# Fitting a nanobody to a PqqD family protein

How can a binder cover a surface where charged and nonpolar groups sit side by side? Burying a carboxylate costs it its water, while covering a methyl group pays only if the shapes match. The target here, a PqqD family protein from an unclassified Pseudonocardia, poses this problem along a helix and its neighbouring strands.

Target sequence: MGGVTVRPVTGVDARVLDNGWMELHHPGGGALLCNLEETAMWLCLAENGWHVGDAAIRLADAWGCQPWNVRDRMNDWLDGLLAAGLVTHTPK

Starting nanobody: QVQLVESGGALVQPGGSLRLSCAASGFSESITHIRWYRQAPGKEREWVAGMSVRRGRISYEDSVKGRFTISRDDARNTVYLQMNSLKPEDTAVYYCNVVSDDEYWGQGTQVTVSS

Predicted complex (target, then binder):
């Protein structure tokens, strides 16, 4: 098990657009637009049980980067999502 | 052991202001994020405002942007929500939400905006 675990807040809806970008919809309305890299991070988290460490390893392989670099980028992005109430920490 | 105690909810006229407080105590791990949610009768609980403690990011839900301000007093370990230009649609129970090693919720404080 690698790194910090997060999960979407109940009722958050993710909708991938035709251009590969994604909208994250709050349960009460409003949406955050995610670019291609952010979309890939979200989908990879979902595919890897919402474990940041595991998702970062998978993306690092795909992107040709070091896992620690990807993990830093993911954690910076998730910090914003936590502040915006779109995700929350999962107890260990 | 962990406690979040909200206060400051009241009945207020449209256009009025209120400041909500959330006193946090009993945490053994550092607080990383602070958020305010609200739940109006018959609606889902919705995110209102949030703050990243370490990185300093602040976010607001669109309908409250420019009217509400989230803030923190490090010395008192207290979180605030300053609510200005209140509208009837702001009527809800407001909840303090704190993230550290886990996610914690306060009991809620009632805000009613009515003439």
């Amino acid at each position: 098990m690698g790194g910090v675990t997060v999960r979407p807040v109940t009722g958050v809806d993710a909708r991938v657009l035709d251009n590969g970008w994604m909208e994250l919809h709050h349960p009460g309305g409003g949406a955050l637009l995610c670019n291609l890299e952010e979309t890939a991070m979200w989908l990879c988290l979902a595919e890897n049980g919402w474990h940041v460490g595991d998702a970062a390893i998978r993306l690092a392989d795909a992107w040709g980067c070091q896992p620690w670099n990807v993990r830093d980028r993911m954690n910076d992005w998730l910090d914003g999502l936590l502040a915006a109430g779109l995700v929350t920490h999962t107890p260990k | 052991q962990v406690q979040l105690v909200e206060s400051g909810g009241a009945l207020v006229q449209p256009g009025g202001s209120l400041r909500l407080s959330c006193a946090a105590s009993g945490f053994s791990e550092s607080i990383t994020h602070i958020r305010w949610y609200r739940q109006a009768p018959g609606k889902e609980r919705e995110w209102v405002a949030g703050m990243s403690v370490r990185r300093g990011r602040i976010s607001y839900e669109d309908s409250v942007k420019g009217r509400f301000t989230i803030s923190r007093d490090d010395a008192r370990n207290t979180v605030y929500l300053q609510m200005n230009s209140l509208k009837p649609e702001d009527t809800a129970v407001y909840y303090c939400n704190v993230v550290s090693d886990d996610e914690y919720w306060g009991q809620g404080t009632q805000v009613t905006v009515s003439s």

All structures and binding outcomes here are computed predictions, not measurements. Numbering runs sequentially along each chain, without an antibody numbering scheme.

In the starting model, the binder's His33 (CDR1) and Ser52 (CDR2) hydrogen-bond to target Asp79, while its Arg55 and Arg57 (CDR2) form salt bridges with target Asp76 and Asp79. Binder Arg35 and Trp47 bond to the target's backbone near the helix end, and Val99 (CDR3) rests against target His89.

Every swap is made in the binder, and each candidate is compared with the template, the best design so far.

## Candidate 1

Q: What's the verdict on V99I?

A: Favourable: predicted binding improves, and Ile99 enters the template. Like valine, isoleucine lies against target His89, and the backbone of binder Ser100 now hydrogen-bonds to that histidine. The extra carbon may help seat CDR3 along the target's strand.

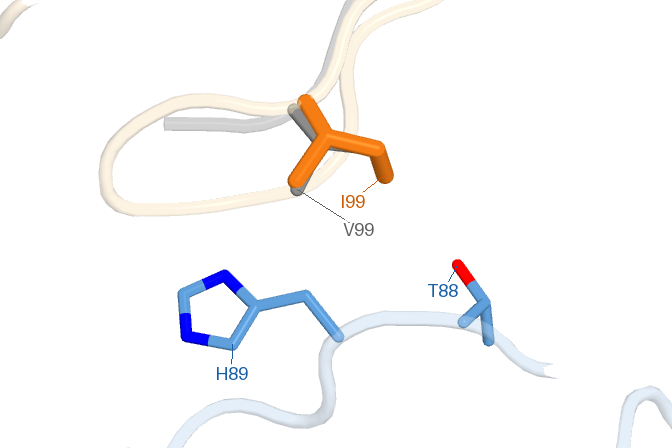
V99I near target Thr88 and His89, with the old side chain gray, the new one orange and target residues blue. These views use one predicted model apiece and draw its polar contacts as dashes; the text goes by what most predictions agree on, which may be fewer bonds.

## Candidate 2

Q: Statement: S52A would impair recognition of the target. True?

A: True, predicted recognition suffers badly. Alanine still touches target Asp79 but lacks the hydroxyl that bonded to it, which probably leaves the carboxylate poorly satisfied in this pose. Binder Arg55 also stops nestling against Asp79, and the Ser100 bond disappears.

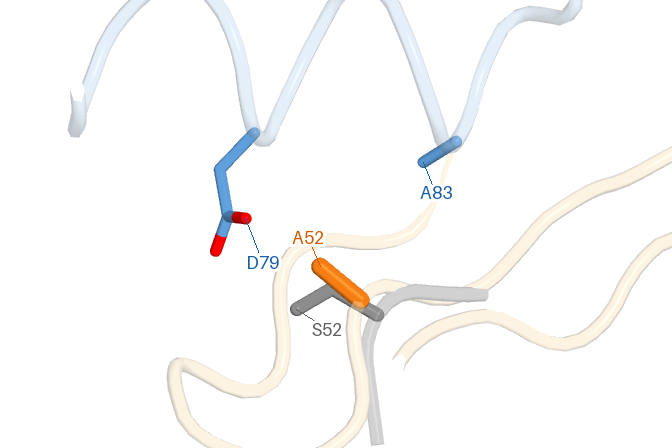
S52A with target Asp79 and Ala83.

## Candidate 3

Q: Does R57I/I99V/D102N leave binding intact?

A: No, modelled binding is far weaker. Binder Arg57 had a salt bridge and a hydrogen bond to target Asp76; isoleucine only grazes Gly80 and Ala83. Val99 keeps its contact with target His89, but the Ser100 bond goes, and position 102 in CDR3 stays peripheral. A new salt bridge from binder Arg54 to Asp76 evidently cannot compensate.

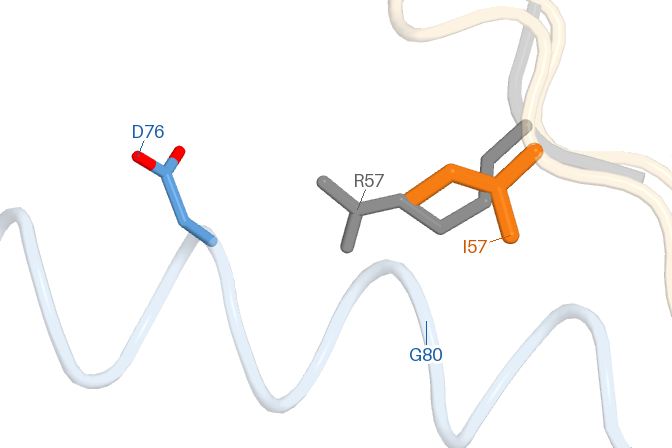
R57I with target Asp76 and Gly80.

## Candidate 4

Q: Does R57F/S100A/D102Y push the binder's affinity up or down?

A: Down, by prediction. Phenylalanine lies over target Asp79 and Gly80 but gives up arginine's bonds to Asp76. In CDR3, Ala100 loses the backbone bond to target His89, and Tyr102 only brushes Pro91 and Lys92. Lost polar contacts are a plausible cause, though no single swap can be blamed.

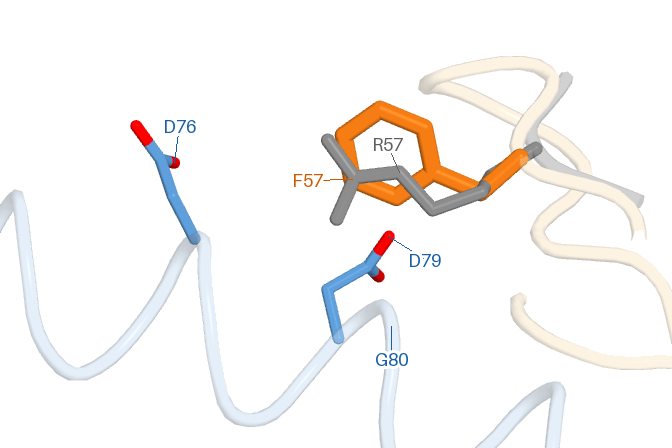
R57F with target Asp76, Asp79 and Gly80.

## Candidate 5

Q: Does T32R/H33V/R57F leave the target bound more firmly than the template does?

A: Yes, more firmly in the model, and all three swaps carry forward. In CDR1, Thr32 had no steady contact, whereas Arg32 forms a salt bridge with target Asp79. Val33 gives up histidine's hydrogen bonds and sits against Asp79, Leu82 and Ala83. Phe57 trades the bonds to Asp76 for a largely nonpolar patch of target Leu32, Gly80 and Ala84.

The pose shifts too. Binder Gly50 gains a backbone-to-backbone hydrogen bond with target Ala83, while Ser52 loses its bond to Asp79 and Arg35 its bond to Val87. R57F also appeared in candidate 4, so credit belongs to the combination.

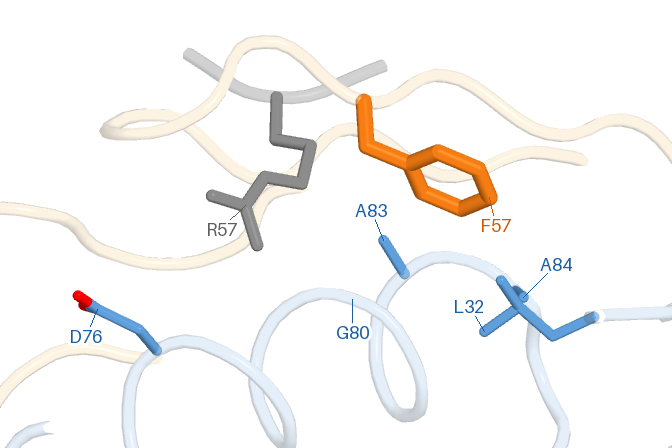
R57F with target Leu32, Asp76, Gly80, Ala83 and Ala84.

## Candidate 6

Q: What's the verdict on R32A/G50S/E103D?

A: Strongly unfavourable: predicted binding falls far, and the model finds no reliable placement. Alanine cannot bridge to target Asp79, serine adds bulk where CDR2's backbone meets Ala83, and aspartate shortens a CDR3 side chain that touched His89. Any of these could contribute.

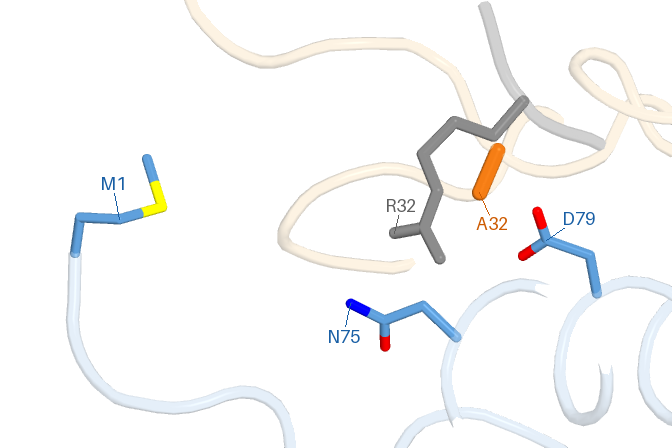
R32A with target Asn75 and Asp79.

## Candidate 7

Q: Statement: R55T would impair recognition of the target. True?

A: Not true; predicted recognition improves, and Thr55 joins the template. Threonine still touches target Asp76 but forms no salt bridge, and binder Phe57 gains contact with Ala83. The contacts do not fully explain the gain. Neighbouring Arg54 pairs with Asp76 in this design, so a second long, flexible cation may be unnecessary.

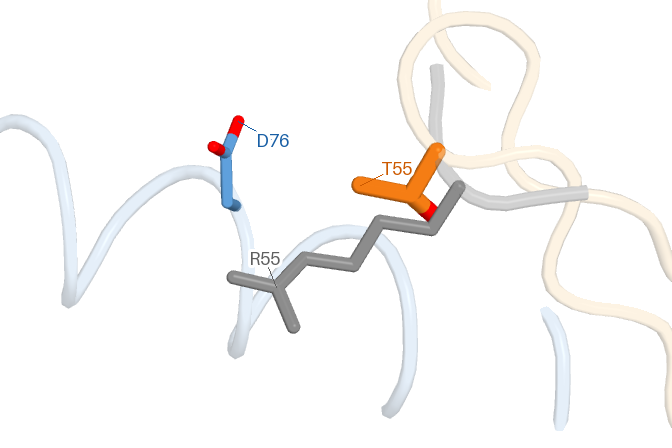
R55T with target Asp76.

## Candidate 8

Q: Does F57L/S59A/I99V leave binding intact?

A: No, it impairs predicted binding. Phe57 spanned target Leu32, Gly80 and Ala83, but leucine keeps only Gly80. Ala59 touches Ala84 as serine did. Ile99, which in this pose lies against target Leu82, becomes a valine that scarcely reaches it. Reduced nonpolar coverage is the likely cost.

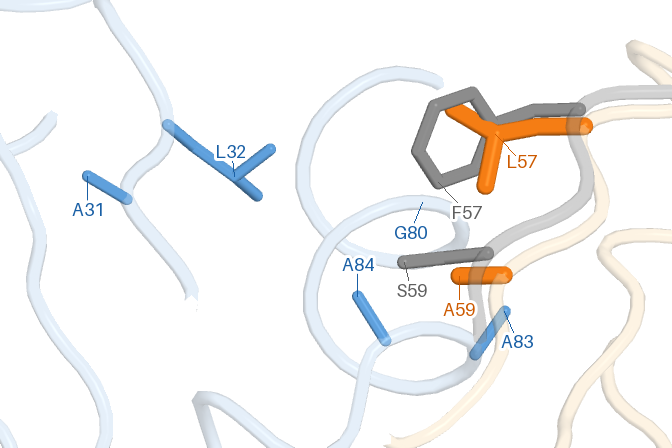
F57L and S59A with target Leu32, Gly80, Ala83 and Ala84.

## Candidate 9

Q: Does S52G/R54M/I99F push affinity up or down?

A: Far down, the model predicts. Gly52 loses serine's contact with target Asp79, uncharged Met54 cannot keep the salt bridge to Asp76, and binder Thr55 slips off Asp76 as well. Phe99 touches both Leu82 and His89, but that apparently cannot offset CDR2's looser hold on the aspartates.

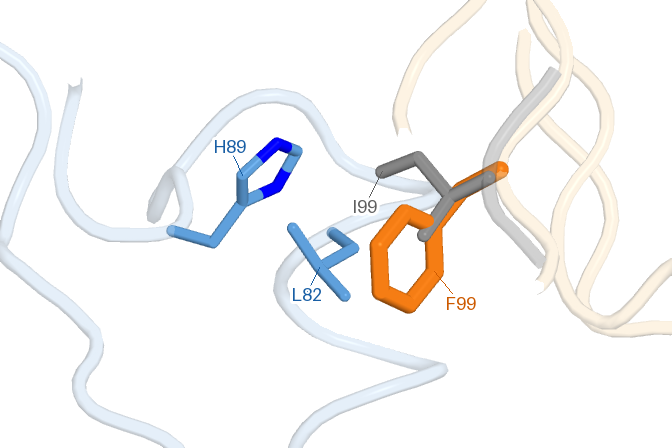
I99F with target Leu82 and His89.

## Candidate 10

Q: Is the target held more firmly with G50F/S52N/F57I than with the template?

A: No, far less firmly by prediction, with no dependable docking. These CDR2 swaps put a ring at the close approach to target Ala83, enlarge the side chain beside Asp79, and remove the ring covering Leu32 and Gly80. Crowding is plausible, but the effects cannot be separated.

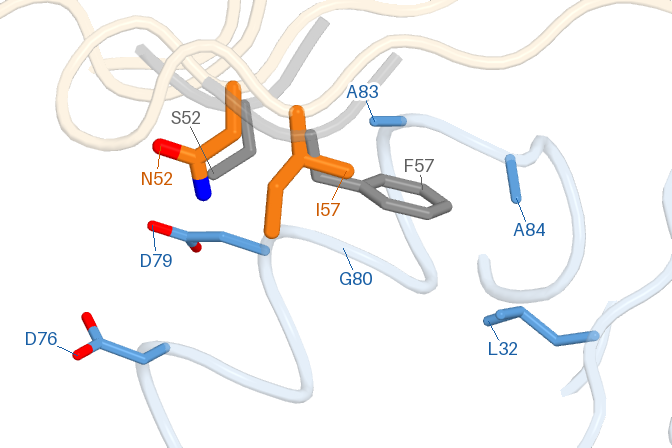
F57I and S52N, overlaid on the earlier design's pose, with target Leu32, Asp79, Gly80 and Ala83.

## Candidate 11

Q: What's the verdict on V33R?

A: Unfavourable, with much weaker predicted binding and no trustworthy pose. Valine fitted against target Asp79, Leu82 and Ala83. Despite the nearby acid, arginine is probably too long and too highly charged for this partly nonpolar spot.

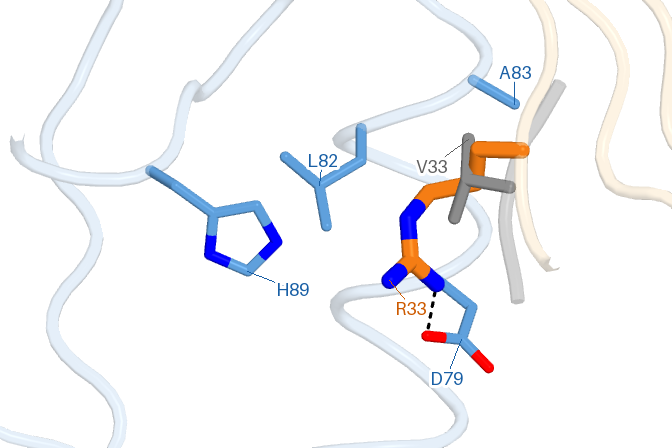
V33R with target Asp79, Leu82, Ala83 and His89.

## Candidate 12

Q: Statement: V33D/R35M/I99H would impair recognition of the target. True?

A: True, severely so in the prediction, which settles on no clear pose. Asp33 would set a negative charge beside target Asp79. Met35 cannot make arginine's hydrogen bond to the Leu82 backbone, and His99 offers Leu82 a more polar partner than isoleucine. Each is a possible liability.

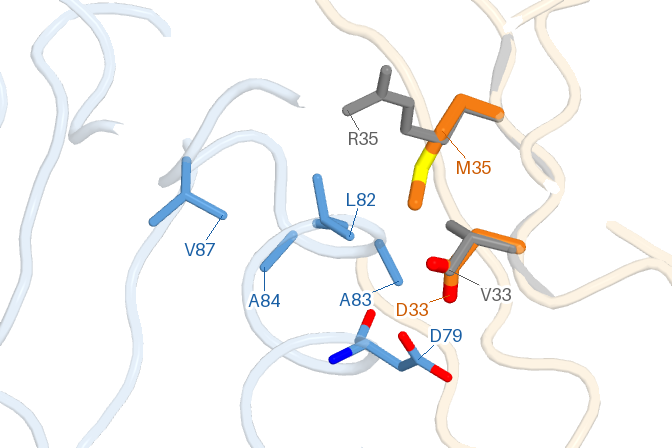
V33D and R35M, overlaid on the earlier design's pose, with target Asp79, Leu82 and Ala83.

## Candidate 13

Q: Does G50L leave binding intact?

A: No, predicted binding drops sharply and the placement becomes uncertain. Binder Gly50 hydrogen-bonds to target Ala83, backbone to backbone. Leucine has the same backbone groups, so its side chain probably prevents the close approach. This single swap suggests that Gly50 replacements also hurt candidates 6 and 10.

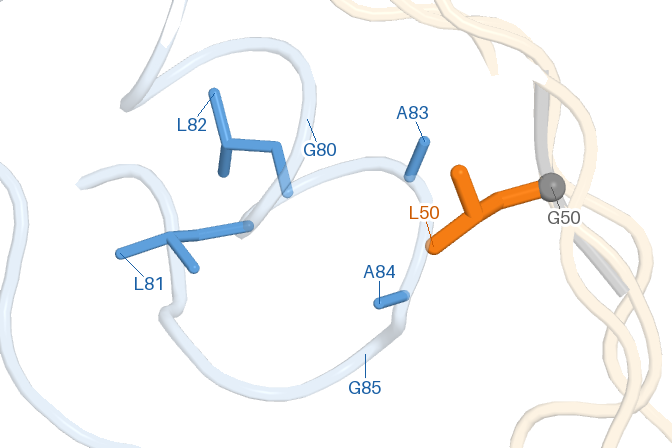
G50L, overlaid on the earlier design's pose, with target Gly80 through Gly85.

## Candidate 14

Q: Does V33I/R35P/D101E move affinity up or down?

A: Steeply down in the model, with no convincing pose. Ile33 adds bulk against the target helix. Pro35 removes the bond to the target's Leu82 backbone and may distort the binder's own strand. Asp101 in CDR3 had no steady contact, making it the least likely cause. Isoleucine's own effect remains unknown.

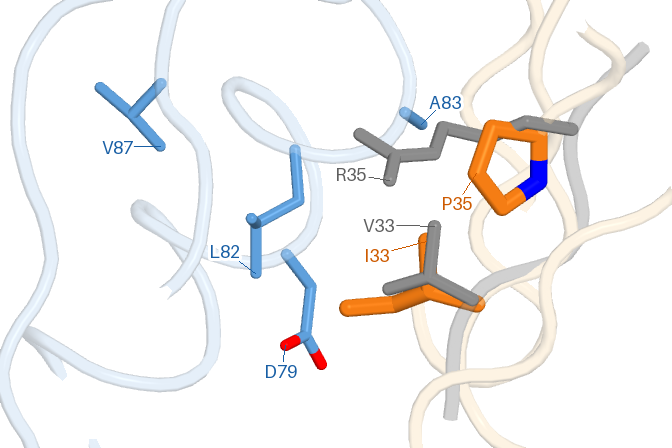
V33I and R35P with target Asp79, Leu82, Ala83 and Val87.

## Candidate 15

Q: Does R32T leave the target bound more firmly than the template does?

A: No, it is predicted to be held less firmly. Threonine hardly reaches target Asp79, so the salt bridge goes, as does binder Gly50's bond to Ala83. This lone reversal indicates that Arg32 contributes in its own right, probably through both length and charge.

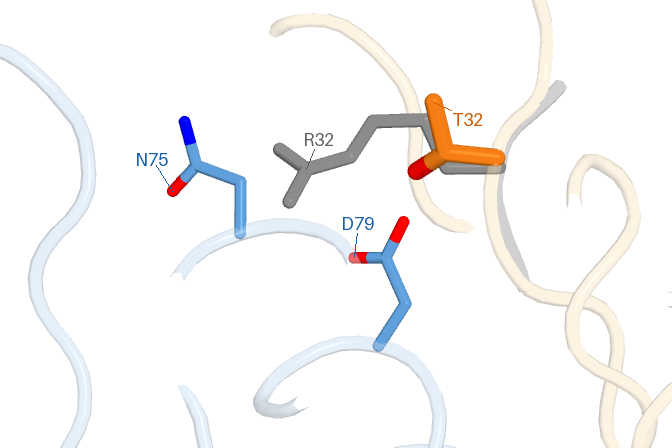
R32T with target Asn75 and Asp79.

## Candidate 16

Q: What's the verdict on V33S?

A: Unfavourable, with weaker predicted binding. Serine keeps contact with target Leu82 but loses Asp79 and Ala83. Binder Arg35 gains hydrogen bonds to Thr88 and the Val87 backbone, without recovering the loss. Together with V33R, this suggests that position 33 needs a compact nonpolar filling.

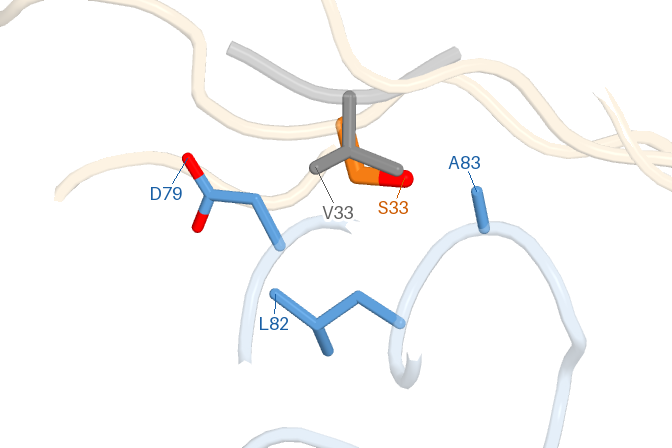
V33S with target Asp79, Leu82 and Ala83.

## Candidate 17

Q: Statement: S52D would impair recognition of the target. True?

A: True, modelled recognition declines. Aspartate stays against target Asp79 and adds a hydrogen bond to the Gly80 backbone, but it brings like charges together. Nearby contacts rearrange, with binder Gly50 losing its bond to Ala83 and Thr55 leaving Asp76. Repulsion and displacement may outweigh the new bond.

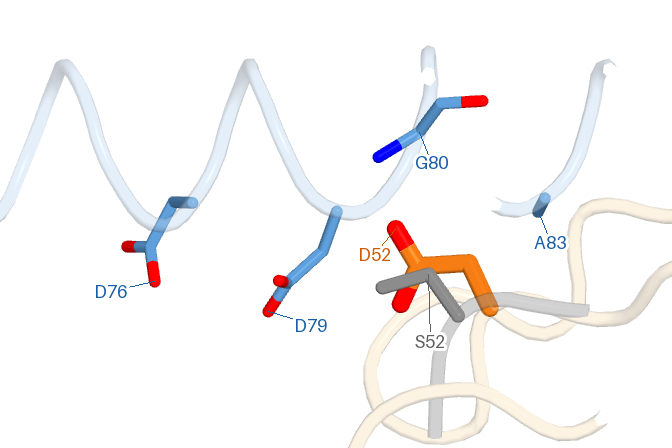
S52D with target Asp76, Asp79, Gly80 and Ala83.

## Candidate 18

Q: Does R32T/G50R/I99T leave binding intact?

A: No, predicted binding is far poorer, and no pose is credible. Thr32 cannot form the salt bridge with target Asp79, Arg50 puts a long side chain at the tight approach to Ala83, and Thr99 offers Leu82 less nonpolar surface. R32T alone was milder, so the other swaps probably add to the damage.

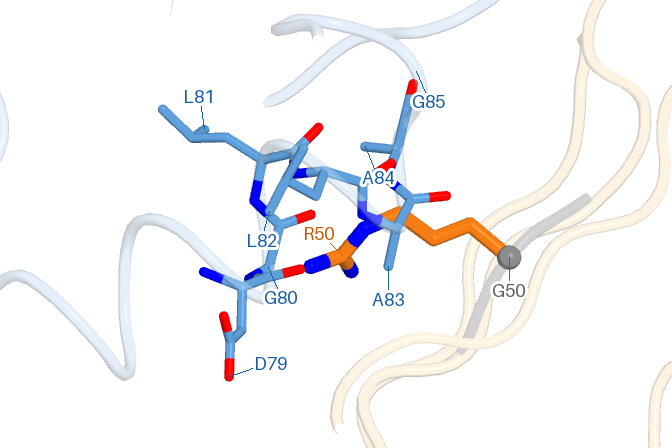
G50R, overlaid on the earlier design's pose, with target Asp79 through Gly85.

## What this target wants

The best design is candidate 7, which differs from the start by T32R/H33V/R55T/R57F/V99I. Its predicted binding is far better than the starting nanobody's, and its interface is modelled with confidence.

Final sequence: QVQLVESGGALVQPGGSLRLSCAASGFSESIRVIRWYRQAPGKEREWVAGMSVRTGFISYEDSVKGRFTISRDDARNTVYLQMNSLKPEDTAVYYCNVISDDEYWGQGTQVTVSS

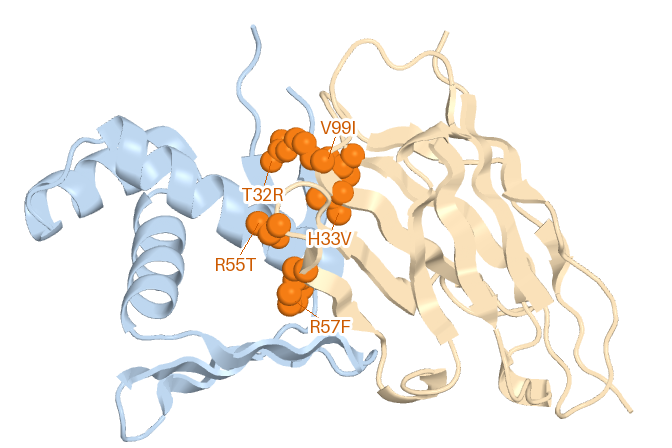
The whole final complex, with the target pale blue, the binder pale orange and side chains that differ from the start as orange spheres.

The predictions favor a binder that grips the target helix from Asp76 to Ala84. For its acids, they favor binder Arg32 paired with Asp79 and Arg54 with Asp76, with small, neutral Ser52 and Thr55 alongside. For its nonpolar surface, they favor compact Val33 against Leu82 and Ala83, Ile99 against Leu82, and a broad Phe57 ring over Leu32, Gly80 and Ala83. Binder Arg35, Trp47 and Gly50 bond to the target's backbone at Leu82 and Ala83. Arg35, Arg54 and Phe57 were never replaced singly, and Trp47 never at all, so the case for them is less direct.

The predictions argue against a side chain at position 50, a long charged or small polar residue at 33, and either an acid or the loss of the hydroxyl at 52. A salt bridge or hydrogen bond appears worthwhile only when it preserves the close fit to the helix.